The target is the Fe2OG dioxygenase domain of Dtpsy_0528, a PKHD-type hydroxylase from Acidovorax ebreus. The site is a largely hydrophobic surface of β-strands and adjoining loops, with one strand available for backbone pairing.

The target sequence is: TIYPPKFNRYADGGTYGAHVDSALMFLPGSHQQMRTDLSATLFLAEPEEYDGGELEVEGPFGVQAVKLAAGDMVLYPSSSLHRVTPVTRGARVASFFWIES

The starting design is a 66-residue minibinder: NNEEEENLKLYKKYGYSFDPDDFEASREGDLIIIRPKKVSRKFDSFKEFEEQLEKIVKKALKRVFR

All structures and binding outcomes here are computational estimates, and none comes from a measurement.

The binder's second strand runs alongside the target's, with binder I32 and I34 making backbone hydrogen bonds to target L75 and M73, respectively. Its first helix covers target F7, and the following loop reaches target L44. Its second helix lies across target P5, F97 and I99. Each round makes one or more replacements in the parent sequence, meaning the best design so far.

Round 1 tries E54Q, and predicted affinity is about the same. In the second helix, the glutamate rests against target T1 and I2 and hydrogen-bonds to the T1 backbone. Glutamine keeps only the I2 contact, which suggests that the hold on T1 is worth little. The parent sequence stays as it is.

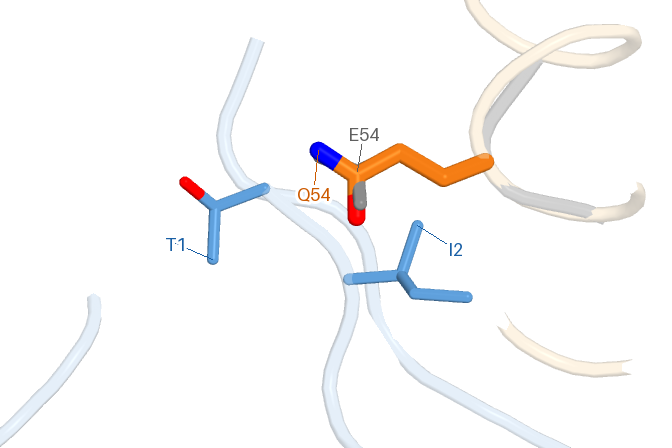
E54Q beside target T1 and I2, with the old side chain in gray, the new one in orange and the target residues in blue. These views use one predicted model apiece and draw its polar contacts as dashes; the text follows the consensus of the predictions, so the two can differ.

With L10G + I33L + I34R in round 2, predicted affinity is much lower. Glycine leaves the first helix barely in reach of target F7. On the binder's strand, L33 gives up the packing against target L68 and V74, while R34 loses both the backbone bond to target M73 and the side-chain contacts with M73 and L75. Salt bridges to target K6 and D72 also disappear. A charge on this nonpolar patch plausibly unseats the strand, though any of the replacements could contribute, and all are dropped.

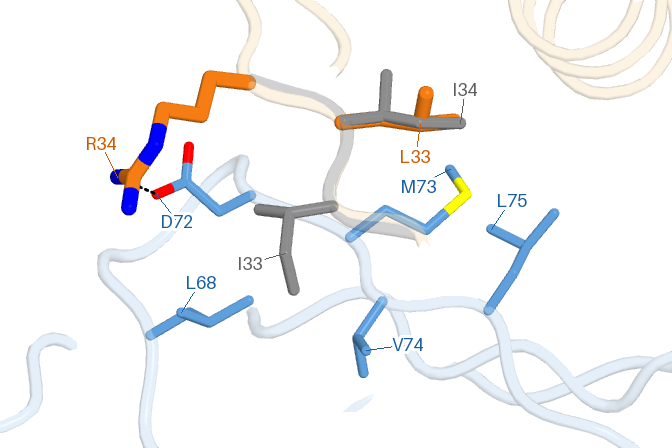
I34R and I33L with target L68, D72, M73, V74 and L75.

Round 3, L31S, leaves predicted affinity essentially unchanged. Leucine at the start of the pairing strand sits among target V57, Q64, V74 and Y76, whereas serine only grazes the surface. Binder E28 also loses its backbone bond to target Q64. This corner apparently contributes less than its packing would suggest, but without a gain the serine is not adopted.

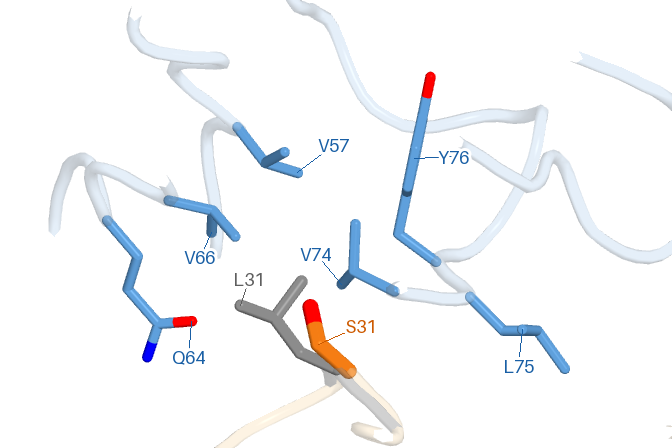
L31S among target V57, Q64, V66, V74, L75 and Y76.

E3D + Y14W + I34A gives lower predicted affinity in round 4. The shorter aspartate loses the salt bridge to target K6, while tryptophan covers target L44 and V93 as tyrosine does. Alanine preserves the backbone bond to target M73 but is too small to lie against M73 and L75. The missing charge pair and the missing bulk are both reasonable explanations, and the parent sequence is retained.

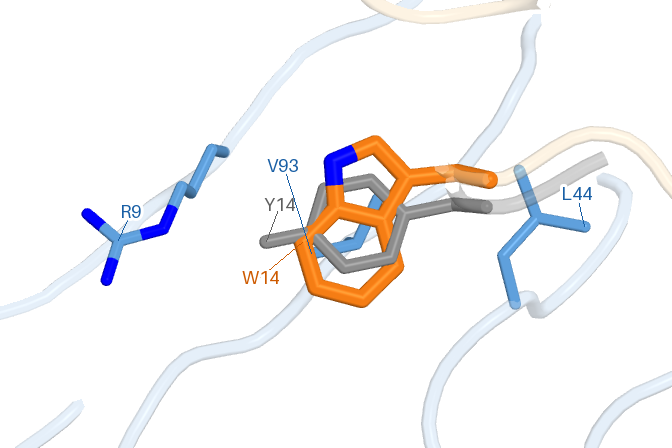
Y14W near target R9, L44 and V93.

In round 5 the replacements are L10F + F49A + L61F, and predicted affinity is lower. Binder F10 adds target V93 to its contact with F7, but F61 keeps target L38 and loses L75. Alanine at 49 removes the ring that spans target P5, F7 and L42 from the second helix. That vacancy seems the likeliest cost, although it is not tested alone. The set is discarded.

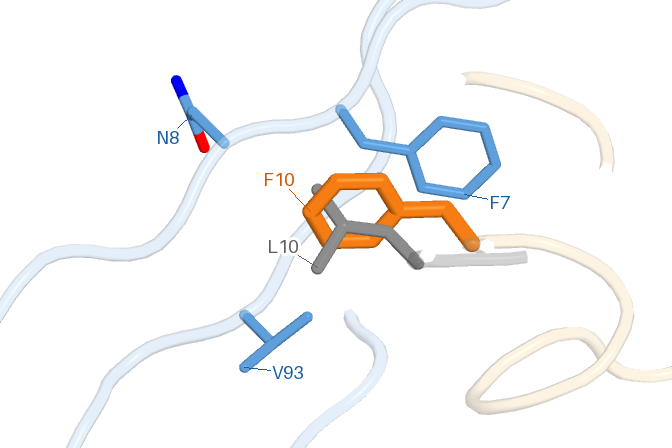
L10F alongside target F7, N8 and V93.

Round 6 brings N7W + I34W, for which predicted affinity is far lower. Binder N7 hydrogen-bonds to the backbone of target F7; tryptophan still touches that residue but loses the bond and the contact with target K6. Binder W34 maintains strand pairing and meets target M73, but no longer L75. Both rings may be too large for their places, and neither is kept.

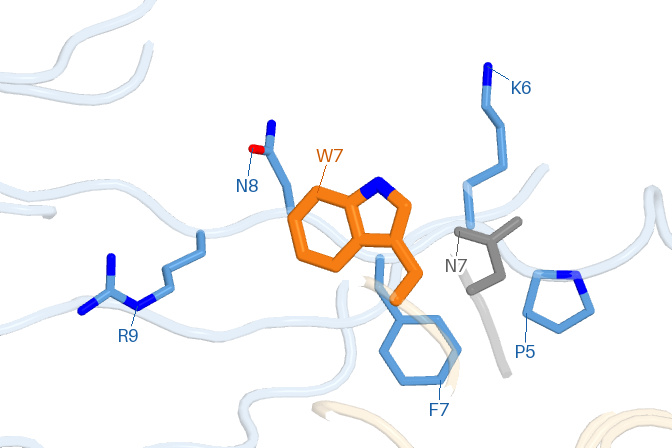
N7W against the target stretch from P5 to R9.

For Y11F in round 7, predicted affinity is higher. Either ring lies against target F7 from the first helix, and the only chemical difference is the hydroxyl. No new contact explains the gain; indeed, binder K38 loses its links to target E46 and A70. Perhaps a purely nonpolar ring is easier to bury here. Y11F enters the parent sequence.

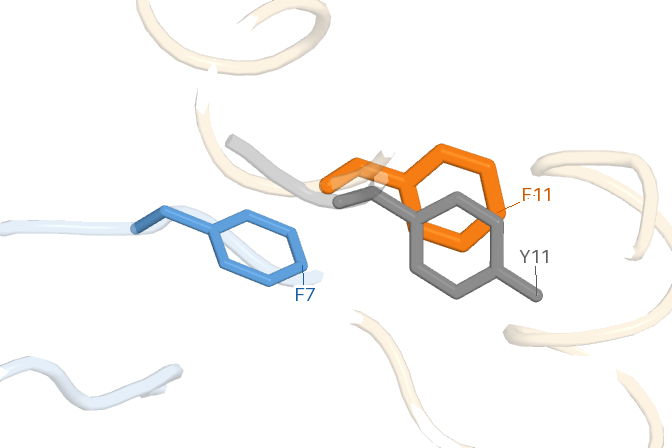
Y11F next to target F7.

Round 8 combines L10Q + I34L + L61P, and predicted affinity comes out lower. In the parent sequence, binder L10 lies along target F7, N8 and R9, whereas glutamine merely brushes target V93. Proline at 61 gives up target L38 and L75 and may distort the second helix. Leucine at 34 reproduces the isoleucine's contacts, so suspicion falls mainly on the other two. None goes forward.

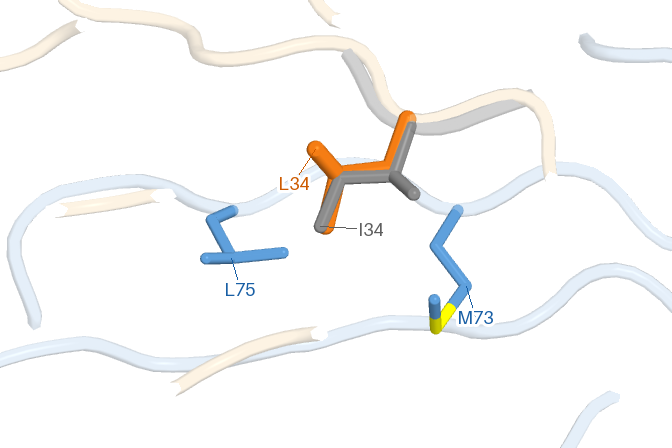
I34L with target M73 and L75.

E3D + P36G, in round 9, also lowers predicted affinity. Aspartate again fails to hold target K6, consistent with a need for glutamate's extra reach. Glycine trades the proline's faint contacts for a backbone hydrogen bond to target D72, but probably loosens the end of the strand. Binder Y16 also leaves target G71, and binder L53 leaves target M73. The parent sequence stands.

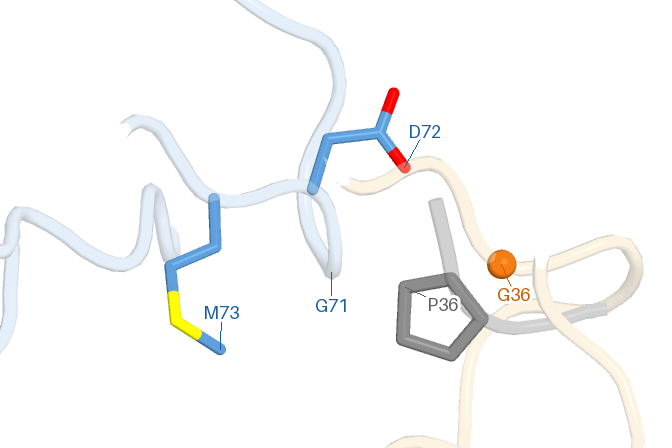
P36G beside target G71, D72 and M73.

Round 10 tests F18W + R35Q, with lower predicted affinity as the result. In the binder's loop, F18 hardly reaches target M73, and the larger tryptophan finds target L42. Glutamine at 35 stays against target D72 but cannot make the arginine's salt bridge. Either the lost charge pair outweighs the new packing or the indole fits poorly, or perhaps both. The pair is set aside.

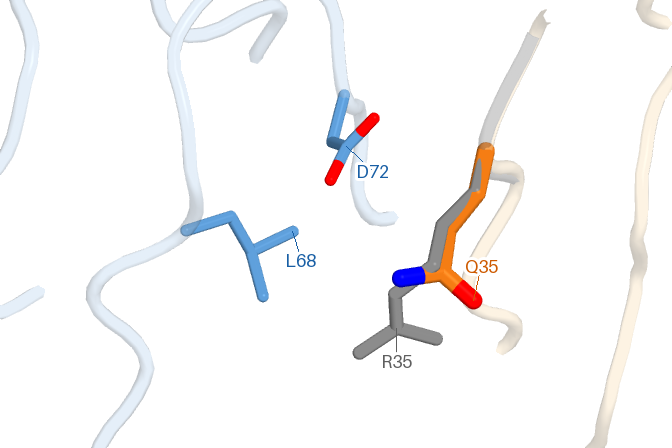
R35Q near target L68 and D72.

After R41E in round 11, predicted affinity barely moves. This loop arginine only skims target L44, and glutamate makes no lasting contact. Tolerance of a charge reversal suggests that the side chain is peripheral in this design. The parent sequence keeps arginine.

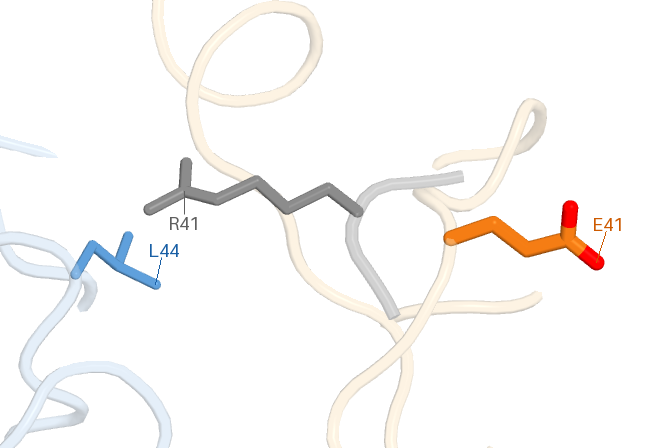
R41E and target L44.

Round 12 makes the single replacement F18I, and predicted affinity is lower. Both side chains have only marginal contact with target M73, so the direct contacts do not explain it. Elsewhere, binder Y16 comes away from target A70 and G71, and binder L53 from target M73, although the salt bridge to target E46 returns. The phenylalanine may support its neighbours from within the binder, and it stays.

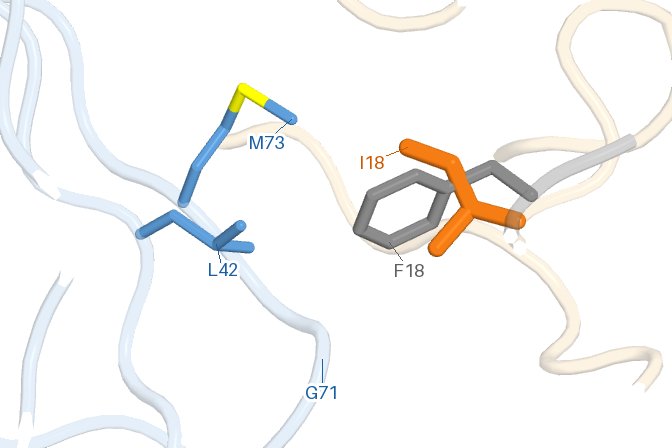
F18I with target L42, G71 and M73.

With Y16L + E50Q in round 13, predicted affinity is higher. Leucine in the loop keeps target L44 and G71 while releasing A70, and glutamine in the second helix adds target I2 to P4 and P5. Other binder loops gain too: D30 meets target P60, V39 meets target G71, and R41 hydrogen-bonds to the backbone of target L44. A smaller residue at 16 may let the surfaces settle closer, but the two effects cannot be separated. Both replacements join the parent sequence.

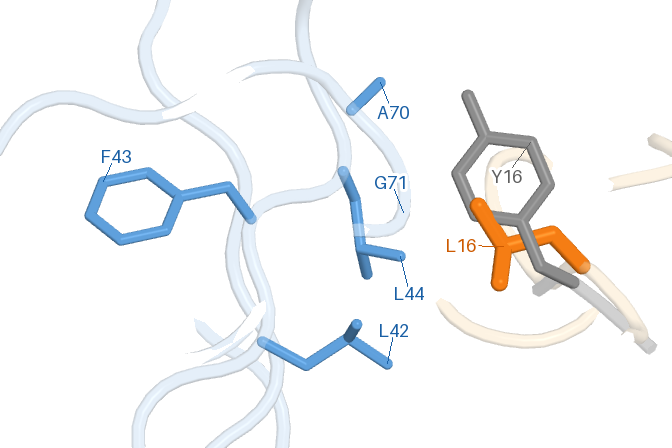
Y16L among target L42, F43, L44, A70 and G71.

Round 14 introduces K13E + L16I + F43P, and predicted affinity is higher again. Isoleucine exchanges target G71 for L42 while keeping L44, so an aliphatic side chain now faces a pair of leucines. Binder P36 also settles onto target M73, while the contact with target P60 goes. Binder positions 13 and 43 have no steady contact before or after, though they could act through the fold or overall charge. All three are carried forward.

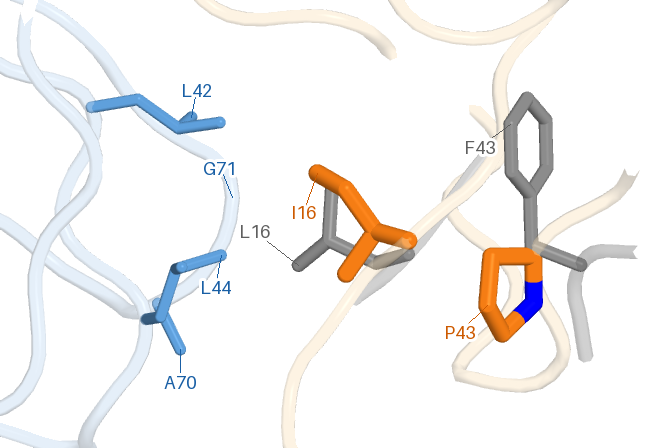
L16I and F43P, shown with target L42, L44, A70 and G71.

L10V + R41Y yields lower predicted affinity in round 15. Valine still meets target F7 but falls short of N8 and R9. Tyrosine at 41 loses the hydrogen bond to the target L44 backbone and makes only glancing contacts nearby. Either loss could matter, since the arginine now has a role that it lacks in round 11. The parent sequence is unchanged.

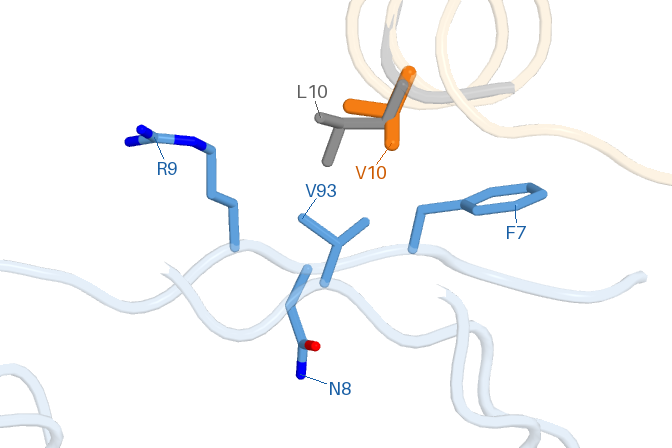
L10V beside target F7, N8, R9 and V93.

In round 16, Y14T + I32V + E54I makes predicted affinity much lower. Each position keeps its partners: binder T14 touches target L44 and V93, V32 pairs with target L75, and I54 touches target I2. The losses are elsewhere, between binder I16 and target L42, binder P36 and target M73, and binder R41 and the target L44 backbone. Placing β-branched residues in both helices may shift the fold, but the contacts do not clearly account for so large a drop. These replacements are rejected.

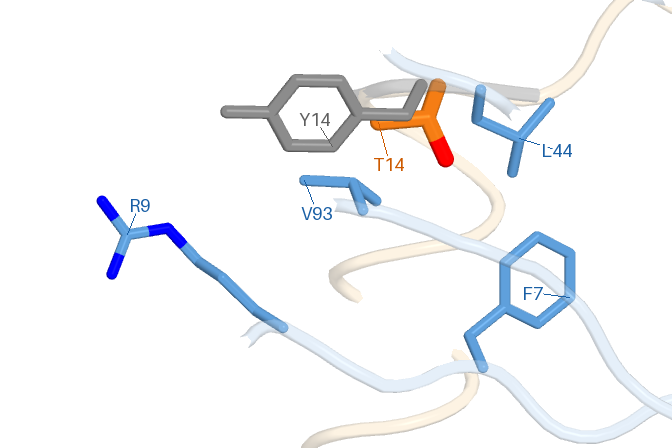
Y14T with target F7, R9, L44 and V93.

Round 17 tries Y14E + E28I + L31R, and predicted affinity is roughly level with that of the parent sequence. Binder E14 keeps target V93 but loses L44, I28 no longer bonds to target Q64, and R31 retains only target Q64 and V74. As in round 3, this end of the strand seems forgiving. An aromatic ring at 14 also looks dispensable, so its removal alone is unlikely to explain round 16. Nothing is adopted.

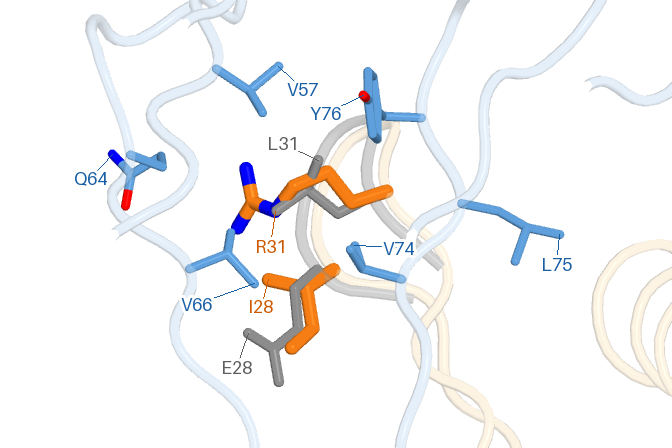
L31R and E28I near target V57, Q64, V66, V74, L75 and Y76.

For F11Y + I16Y in round 18, predicted affinity is far lower. Both positions revert to their starting tyrosines. Binder Y11 still lies against target F7, while Y16 keeps target L44 but trades L42 for G71, and binder I56 loses target M73. Together with the earlier gains, this suggests that both places prefer wholly nonpolar side chains. The tyrosines are not kept.

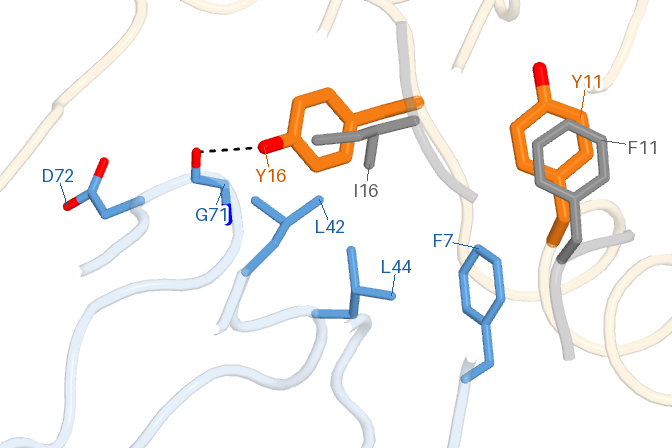
I16Y and F11Y with target F7, L42, L44, G71 and D72.

The best design is the one from round 14, which carries Y11F + K13E + Y16I + F43P + E50Q relative to the start. Its predicted affinity is much higher than the starting design's, and its interface is modelled with confidence.

Its sequence is: NNEEEENLKLFKEYGISFDPDDFEASREGDLIIIRPKKVSRKPDSFKEFQEQLEKIVKKALKRVFR

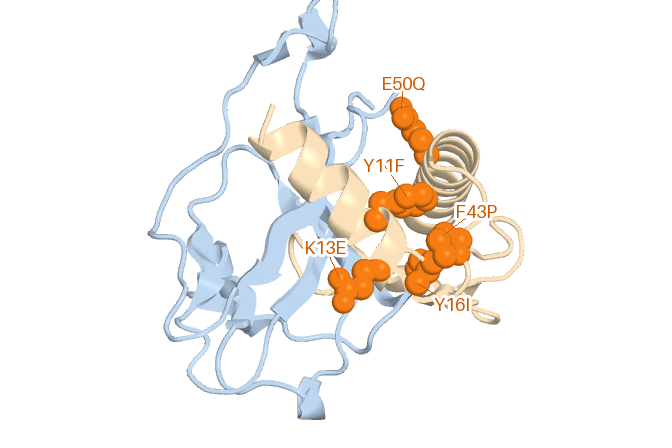
The whole final complex, with the target in pale blue, the binder in pale orange and the side chains that differ from the start as orange spheres.

The predictions favor a paired strand with closely fitted hydrophobic packing around it. Binder positions 32 and 34 supply the backbone bonds to target L75 and M73. The best design keeps isoleucines at 33 and 34 and an arginine at 35 facing target D72. Around target F7, the preferred binder residues are a hydrogen-bonding asparagine at 7, leucine at 10 and phenylalanine at 11 and 49, with glutamate at 3 reaching target K6. A compact aliphatic residue at binder 16 suits target L42 and L44, and phenylalanine at 18 seems to give support from behind. Aliphatic residues at binder 53, 57 and 61 cover target F97, I99 and L38. Only the preferences at 11 and 18 rest on single replacements; the others are inferred from combinations or from the modelled contacts.

Binder positions 28 and 31 appear tolerant, as does 54 toward glutamine. The predictions disfavor designs that put tyrosine back at 11 and 16, shorten the side chains at 3, 10 or 49, neutralize 35, place a charged, tiny or very bulky residue at 34, or put glycine or proline at the helical positions that face the target.